# Mutating a nanobody against a DUF4258 protein

The target is the DUF4258 domain-containing protein from Haploplasma axanthum.

Target sequence: MTLDECIGNIKEYDLIYILRDKNEMVWRKYALLDDDRDEIIRGLSHGDYCYGPELNYDSNKGEVWIFKKYISKYNYEFYIKITMKDDKRKCIVISLH

Starting nanobody, numbered sequentially along the chain: QVQLVESGGGLVRTGGSLRLSCAASGSIYGPLNVKWYRQAPGLQREWIATIFRDGEVYYASSVEGRFTGSRENEETVYLYLNNLEPEDTAVYYCEVYVPEEDEFYWGQGTQVTVSS

Folding the sequences together gives this model.
Amino acid sequence: MTLDECIGNIKEYDLIYILRDKNEMVWRKYALLDDDRDEIIRGLSHGDYCYGPELNYDSNKGEVWIFKKYISKYNYEFYIKITMKDDKRKCIVISLH
Amino acid sequence: QVQLVESGGGLVRTGGSLRLSCAASGSIYGPLNVKWYRQAPGLQREWIATIFRDGEVYYASSVEGRFTGSRENEETVYLYLNNLEPEDTAVYYCEVYVPEEDEFYWGQGTQVTVSS
């Protein structure tokens, strides 16, 4: 999957968020509702890209992609880690914090 | 630990050219994606280009066609700035993400000043 394809899939696929402490602490801190989180992820662009696809995949994961995005409304830079389940058309948001 | 050093900035007239470099040292574990940003006084940092490990380059629309990125080796990339305009005046920074450490590193920047 190329970066262009990854960004396209981010806009089209269903977004699934992993509930974990680091994510939920930041979501509570900035009062991120479902629509707020979707807006952040759907808005990712080439300039937000940092790394991926991950060269060393573990056996039960797809490719891993790293983004970093500053959002002036929150005065905060979000660390974003995603993986794609292309066969299910799902974008798994592992990290948004 | 990774250290980044930008160099190649300077004073140049409108229409001039410069070559910036970003050199990484330390525990880099192979070639890294390198992102170039610039920041003018009083403005937000602007992403301008990403040079991938494999040498492919993506550009912001503001610089596409004028700036060219290339990878010299595992440690060093270049950004060629052509047809410079006063609006290109800024401090230019490089940034890397080291996946083995899950860490981001920055250089101190190199000043580019374009006079009319």

Every structure and binding outcome described here is computed rather than measured.

## Round 1: asparagine 33 to histidine, phenylalanine 52 to asparagine

In the binder's CDR1 loop, Asn33 hydrogen-bonds to target Tyr49 and the Cys50 backbone, while Phe52 in CDR2 rests against target Leu3 and Tyr49. Mutating both reduces predicted binding, so the starting nanobody remains the working design. His33 keeps the backbone bond but not the bond to Tyr49, and Asn52 only grazes Tyr49. Either loss could be responsible.

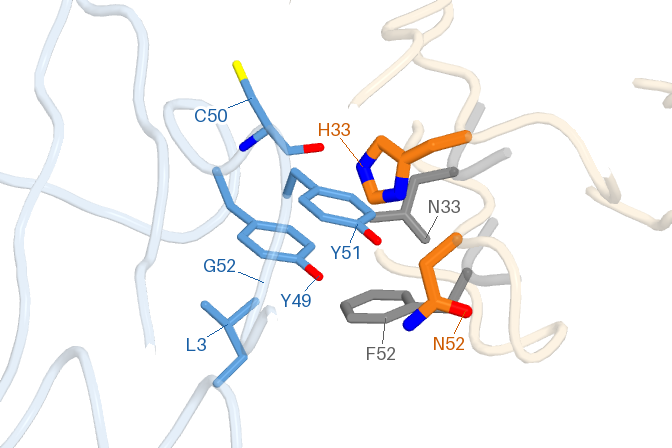
Asparagine 33 to histidine and phenylalanine 52 to asparagine, with old side chains gray, new ones orange, and target Leu3, Tyr49, Cys50 and Tyr51 blue. Only one of the repeated predictions is pictured each time, with dashes for its possible hydrogen bonds; some don't hold up in repeat predictions, and the text doesn't count them.

## Round 2: proline 99 to tyrosine

Binder Pro99, in CDR3, lies against target Tyr51. Tyrosine here is predicted to be helpful and joins the working design. It keeps that contact and also reaches target Glu54, probably covering more of this target loop with its broad ring.

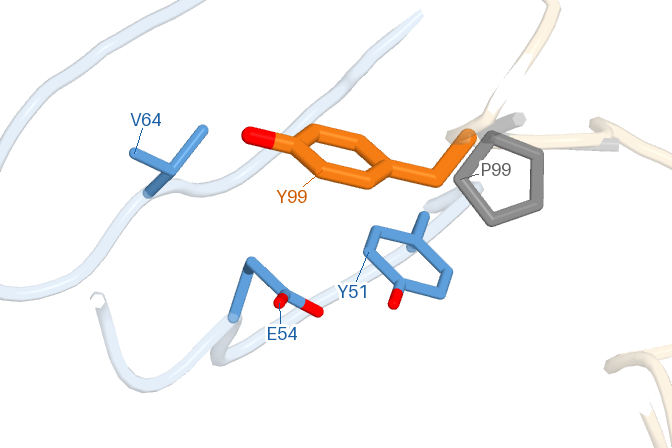
Proline 99 to tyrosine, beside target Tyr51, Glu54 and Val64.

## Round 3: phenylalanine 104 to tyrosine

Phe104 in CDR3 contacts target Cys50, Lys68 and Tyr79. Adding a hydroxyl sharply reduces predicted binding, and Phe104 stays. No reliable pose emerges, so poor accommodation of the polar group is only a guess.

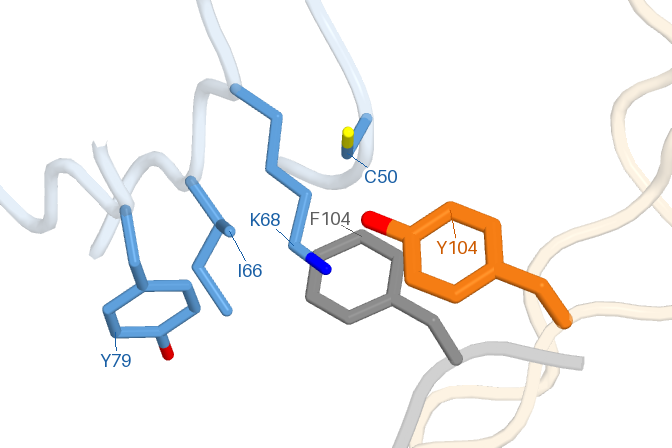
Phenylalanine 104 to tyrosine, near target Cys50, Lys68 and Tyr79.

## Round 4: threonine 50 to serine, phenylalanine 52 to alanine, tyrosine 99 to methionine, aspartate 102 to asparagine

In CDR2, Thr50 brushes target Tyr49 and Phe52 meets target Leu3 and Tyr49. In CDR3, Tyr99 covers target Tyr51 and Glu54, and Asp102 hydrogen-bonds to target Tyr79. The combination is predicted to be very harmful and is dropped. Ala52 loses steady contact, Met99 retains only Tyr51, and the hydrogen bonds from binder position 102 to Tyr79 and binder Asn33 to Tyr49 disappear. These losses may add up.

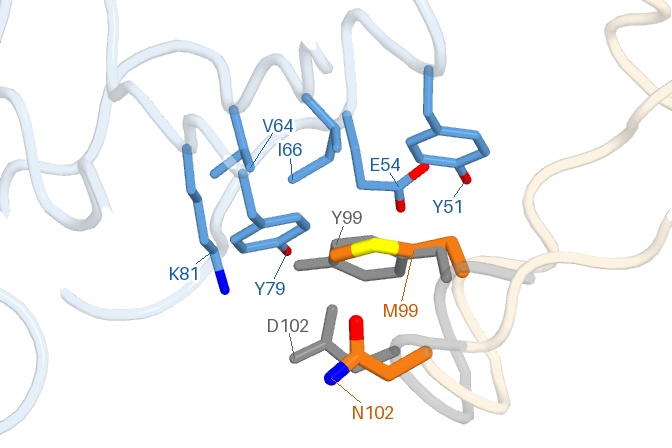
Tyrosine 99 to methionine and aspartate 102 to asparagine, with target Tyr51, Glu54 and Tyr79.

## Round 5: tyrosine 58 to proline, tyrosine 97 to phenylalanine, tyrosine 99 to leucine, phenylalanine 104 to valine

Tyr58 in CDR2 touches target His46. The CDR3 rings meet target Tyr51 and Ile66 (from Tyr97), Tyr51 and Glu54 (from Tyr99), and Cys50, Lys68 and Tyr79 (from Phe104). Predicted binding is greatly reduced, and the set is discarded. The binder cannot be placed with confidence, perhaps because so much aromatic surface vanishes at once.

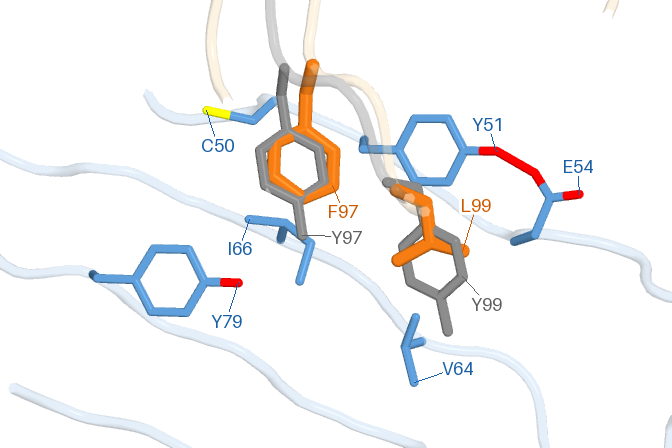
Tyrosine 97 to phenylalanine and tyrosine 99 to leucine, with target Tyr51, Glu54 and Ile66.

## Round 6: tyrosine 99 to lysine

Binder Tyr99 lies across target Tyr51 and Glu54. Lysine is expected to reduce affinity and is not kept. It touches both residues and even forms a salt bridge with Glu54, suggesting that ring packing is worth more here than a charge pair.

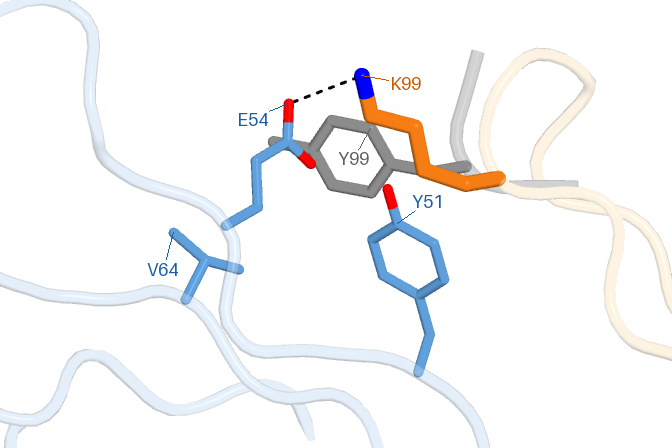
Tyrosine 99 to lysine, beside target Tyr51 and Glu54.

## Round 7: tyrosine 99 to glutamine

Glutamine now replaces the same binder ring over target Tyr51 and Glu54. The mutation is predicted to be harmful, so Tyr99 remains. Gln99 contacts only Tyr51, again consistent with a preference for a broad ring.

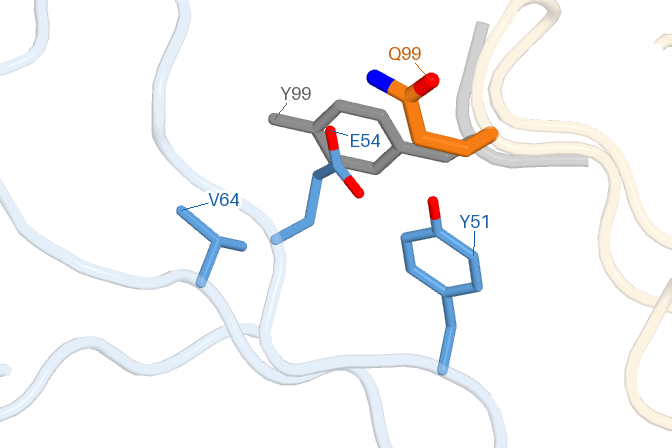
Tyrosine 99 to glutamine, beside target Tyr51 and Glu54.

## Round 8: phenylalanine 52 to tryptophan

Binder Phe52 sits against target Leu3 and Tyr49. With tryptophan, predicted binding is reduced, and the working design stands. Trp52 has the same partners, so the contacts do not explain the result.

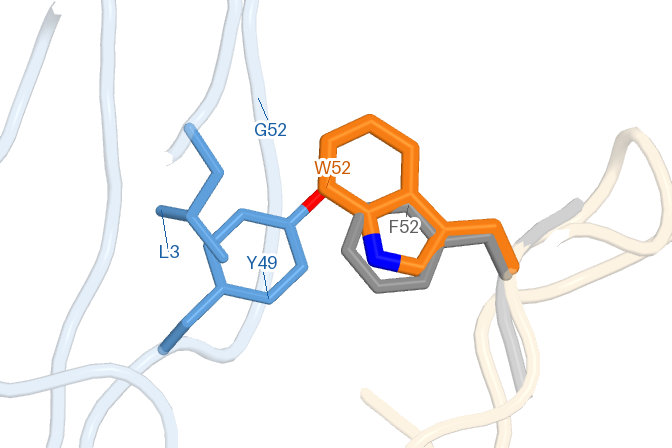
Phenylalanine 52 to tryptophan, near target Leu3 and Tyr49.

## Round 9: phenylalanine 104 to tryptophan

Binder Phe104 nestles among target Cys50, Lys68 and Tyr79. The larger ring is expected to reduce affinity and is rejected. Trp104 loses Cys50, and binder Asp102 loses its hydrogen bond to Tyr79, as though the extra bulk shifts CDR3.

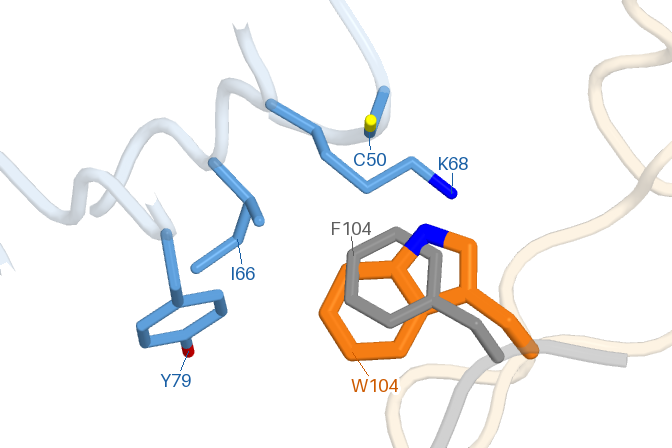
Phenylalanine 104 to tryptophan, near target Cys50, Lys68 and Tyr79.

## Round 10: phenylalanine 52 to asparagine, aspartate 54 to arginine, tyrosine 97 to arginine, tyrosine 99 to proline

In CDR2, Phe52 touches target Leu3 and Tyr49, while Asp54 has no stable partner. Binder Tyr97 and Tyr99 share target Tyr51 and reach target Ile66 and Glu54, respectively. The set is predicted to be strongly harmful and is abandoned. There is no dependable pose; removing both rings around Tyr51 is one possible cause.

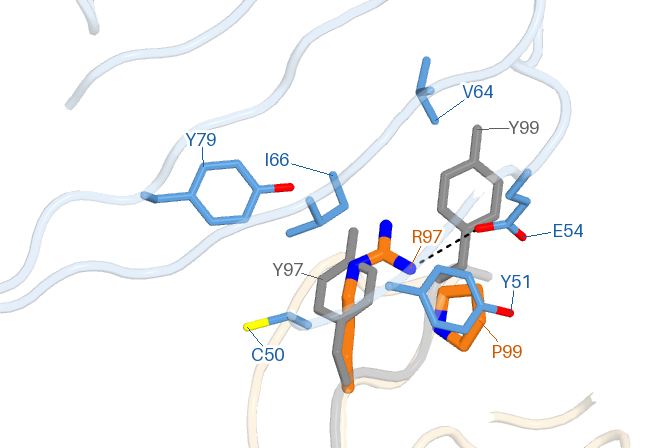
Tyrosine 97 to arginine and tyrosine 99 to proline, with target Tyr51, Glu54 and Ile66.

## Round 11: glutamate 95 to glutamine

Glu95 in CDR3 forms a salt bridge with target Lys68. Glutamine is expected to reduce affinity greatly, so Glu95 stays. The complex becomes uncertain, and since the side chains are similar in shape, the missing charge is a likely contributor.

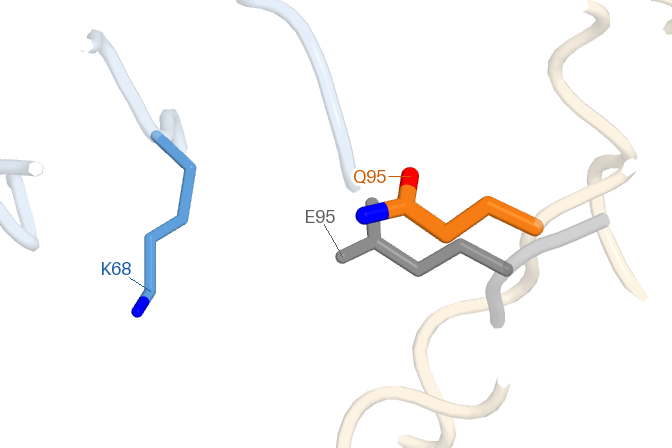
Glutamate 95 to glutamine, with target Lys68.

## Round 12: lysine 35 to serine

Lys35 in CDR1 hydrogen-bonds to the backbone of target Gly47 and Tyr49 and lies along Tyr49 and Cys50. Serine severely reduces predicted binding and is not adopted. No trustworthy pose results; serine is probably too short to reach that backbone.

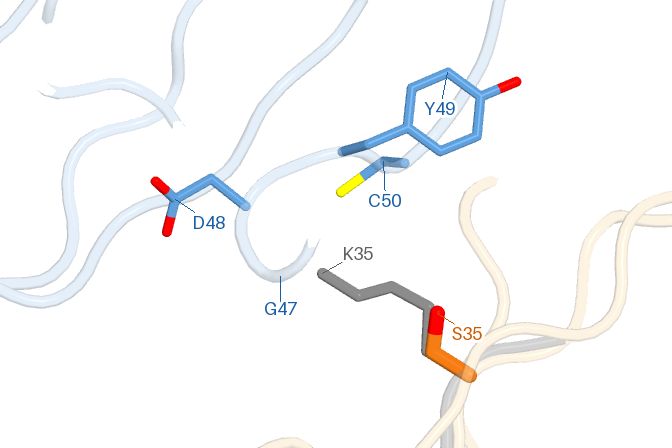
Lysine 35 to serine, overlaid on the earlier design's pose, with target Gly47, Tyr49 and Cys50.

## Round 13: phenylalanine 52 to asparagine, arginine 53 to tyrosine, valine 57 to threonine, tyrosine 99 to proline

In CDR2, Phe52 meets target Leu3 and Tyr49, Arg53 skims target Tyr51, and Val57 makes no lasting contact. Binder Tyr99 covers target Tyr51 and Glu54. Together the mutations are predicted to be harmful, and none is kept. Asn52 hydrogen-bonds to Tyr49 and Tyr53 settles against target Tyr51 and Gly52, but Pro99 loses Glu54 and binder Gln44 leaves target Tyr70. Undoing round 2 may outweigh the gains.

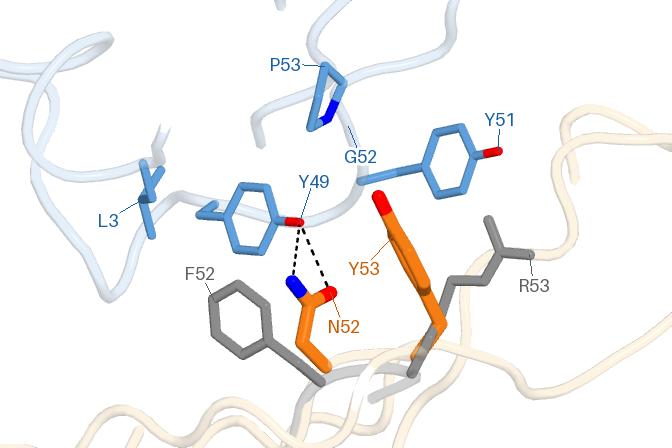
Arginine 53 to tyrosine and phenylalanine 52 to asparagine, with target Tyr49, Tyr51 and Gly52.

## Round 14: tyrosine 97 to asparagine, tyrosine 99 to arginine

Both binder tyrosines press on target Tyr51, with Tyr97 also meeting target Ile66 and Tyr99 target Glu54. Predicted binding is steeply reduced, leaving the working design as it was. No convincing pose is found, plausibly because polar, flexible side chains cannot replace the rings' packing.

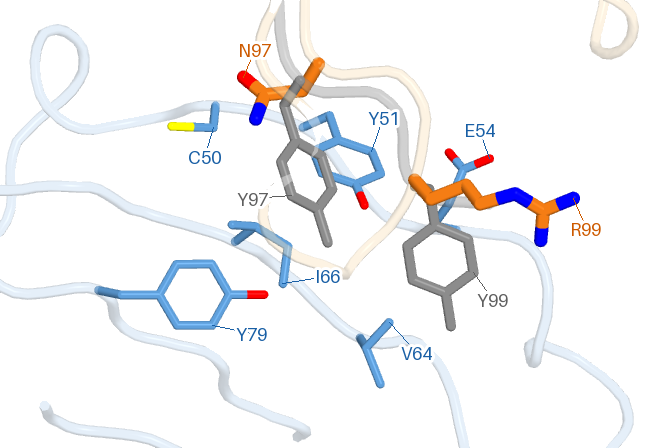
Tyrosine 97 to asparagine and tyrosine 99 to arginine, with target Tyr51, Glu54 and Ile66.

## Round 15: tyrosine 97 to phenylalanine, aspartate 102 to glutamate

Binder Tyr97 contacts target Tyr51 and Ile66, and binder Asp102 hydrogen-bonds to target Tyr79. The pair of mutations is expected to enhance affinity, and both enter the working design. The old contacts persist, while Phe97 adds Tyr79 and Glu102 forms a salt bridge with target Lys81. A less polar ring and a longer acid may each suit these target strands, but their effects cannot be separated.

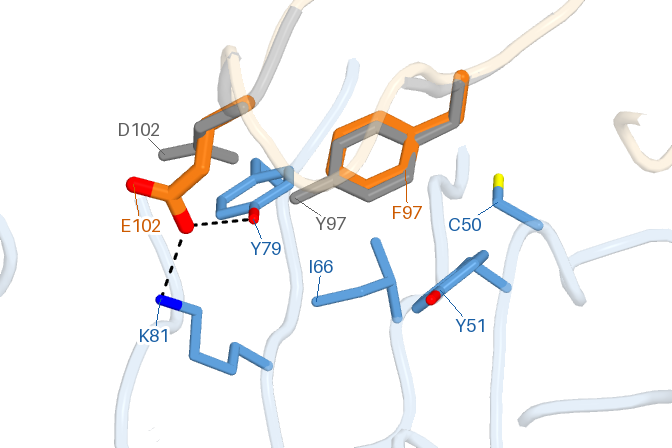
Tyrosine 97 to phenylalanine and aspartate 102 to glutamate, with target Tyr51, Ile66, Tyr79 and Lys81.

## Round 16: glutamate 95 to serine

Binder Glu95 pairs with target Lys68. Serine is predicted to be harmful, so glutamate remains. Ser95 hardly reaches Lys68, while binder Phe97 gains target Cys50 and binder Phe52 loses target Leu3. The broken salt bridge probably matters, though the contacts do not explain why glutamine costs more.

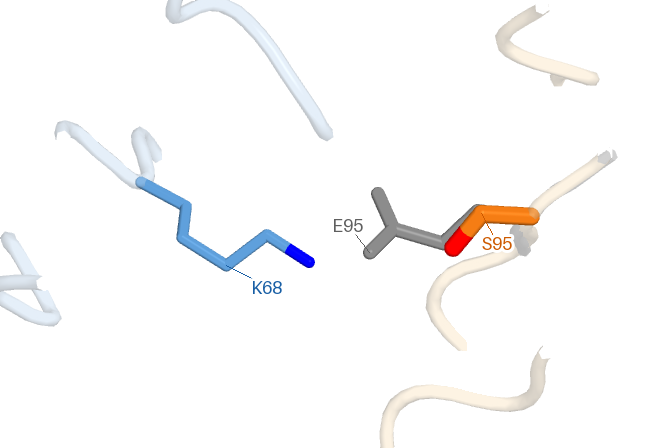
Glutamate 95 to serine, with target Lys68.

## Round 17: glycine 30 to lysine, phenylalanine 52 to asparagine, arginine 53 to glutamine, aspartate 54 to arginine

Gly30 in CDR1 and Asp54 in CDR2 lack steady partners, binder Phe52 touches target Leu3 and Tyr49, and binder Arg53 grazes target Tyr51. Predicted binding is improved, and all four mutations are carried forward. Lys30 hydrogen-bonds to target Tyr51 and forms a salt bridge with target Glu54. Asn52 keeps only Tyr49, Gln53 still grazes Tyr51, and Arg54 remains unengaged. Binder Asn33 gains packing against target Cys50, and binder Tyr99 against target Val64. Lysine's reach and charge are a plausible explanation, but no variant isolates it.

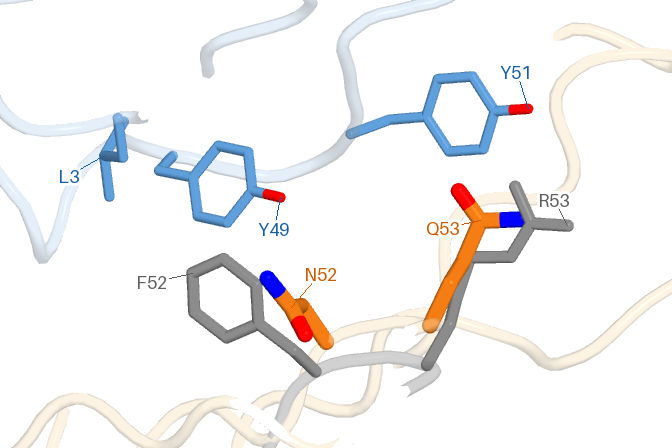
Phenylalanine 52 to asparagine and arginine 53 to glutamine, with target Leu3, Tyr49 and Tyr51.

## What this target wants

The best design combines rounds 2, 15 and 17. Its modelled interface is confident, and its predicted binding is greatly improved over the start.

Final sequence: QVQLVESGGGLVRTGGSLRLSCAASGSIYKPLNVKWYRQAPGLQREWIATINQRGEVYYASSVEGRFTGSRENEETVYLYLNNLEPEDTAVYYCEVFVYEEEEFYWGQGTQVTVSS

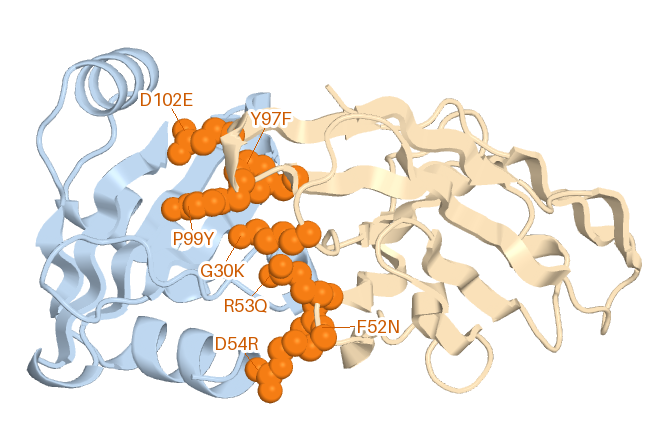
The whole final complex, with the target pale blue, the binder pale orange and side chains that differ from the start as orange spheres.

The predictions favor an aromatic CDR3: Phe97 and Tyr99 around target Tyr51, and Phe104 against target Cys50, Lys68 and Tyr79. They also favor complementary charges, with binder Glu95 facing target Lys68 and, on evidence from combined mutations only, binder Glu102 facing target Lys81 and binder Lys30 facing target Glu54. Binder Asn33 and the long Lys35 supply hydrogen bonds around target Tyr49, while binder Trp47 and Tyr58 cover target His46.

The predictions argue against neutralizing binder Glu95, shortening Lys35, enlarging Phe104 or removing the rings at positions 97 and 99. Binder position 52 can accept asparagine in some company, but tryptophan is disfavored. As lysine at position 99 suggests, a new salt bridge need not repay the loss of a well-placed ring.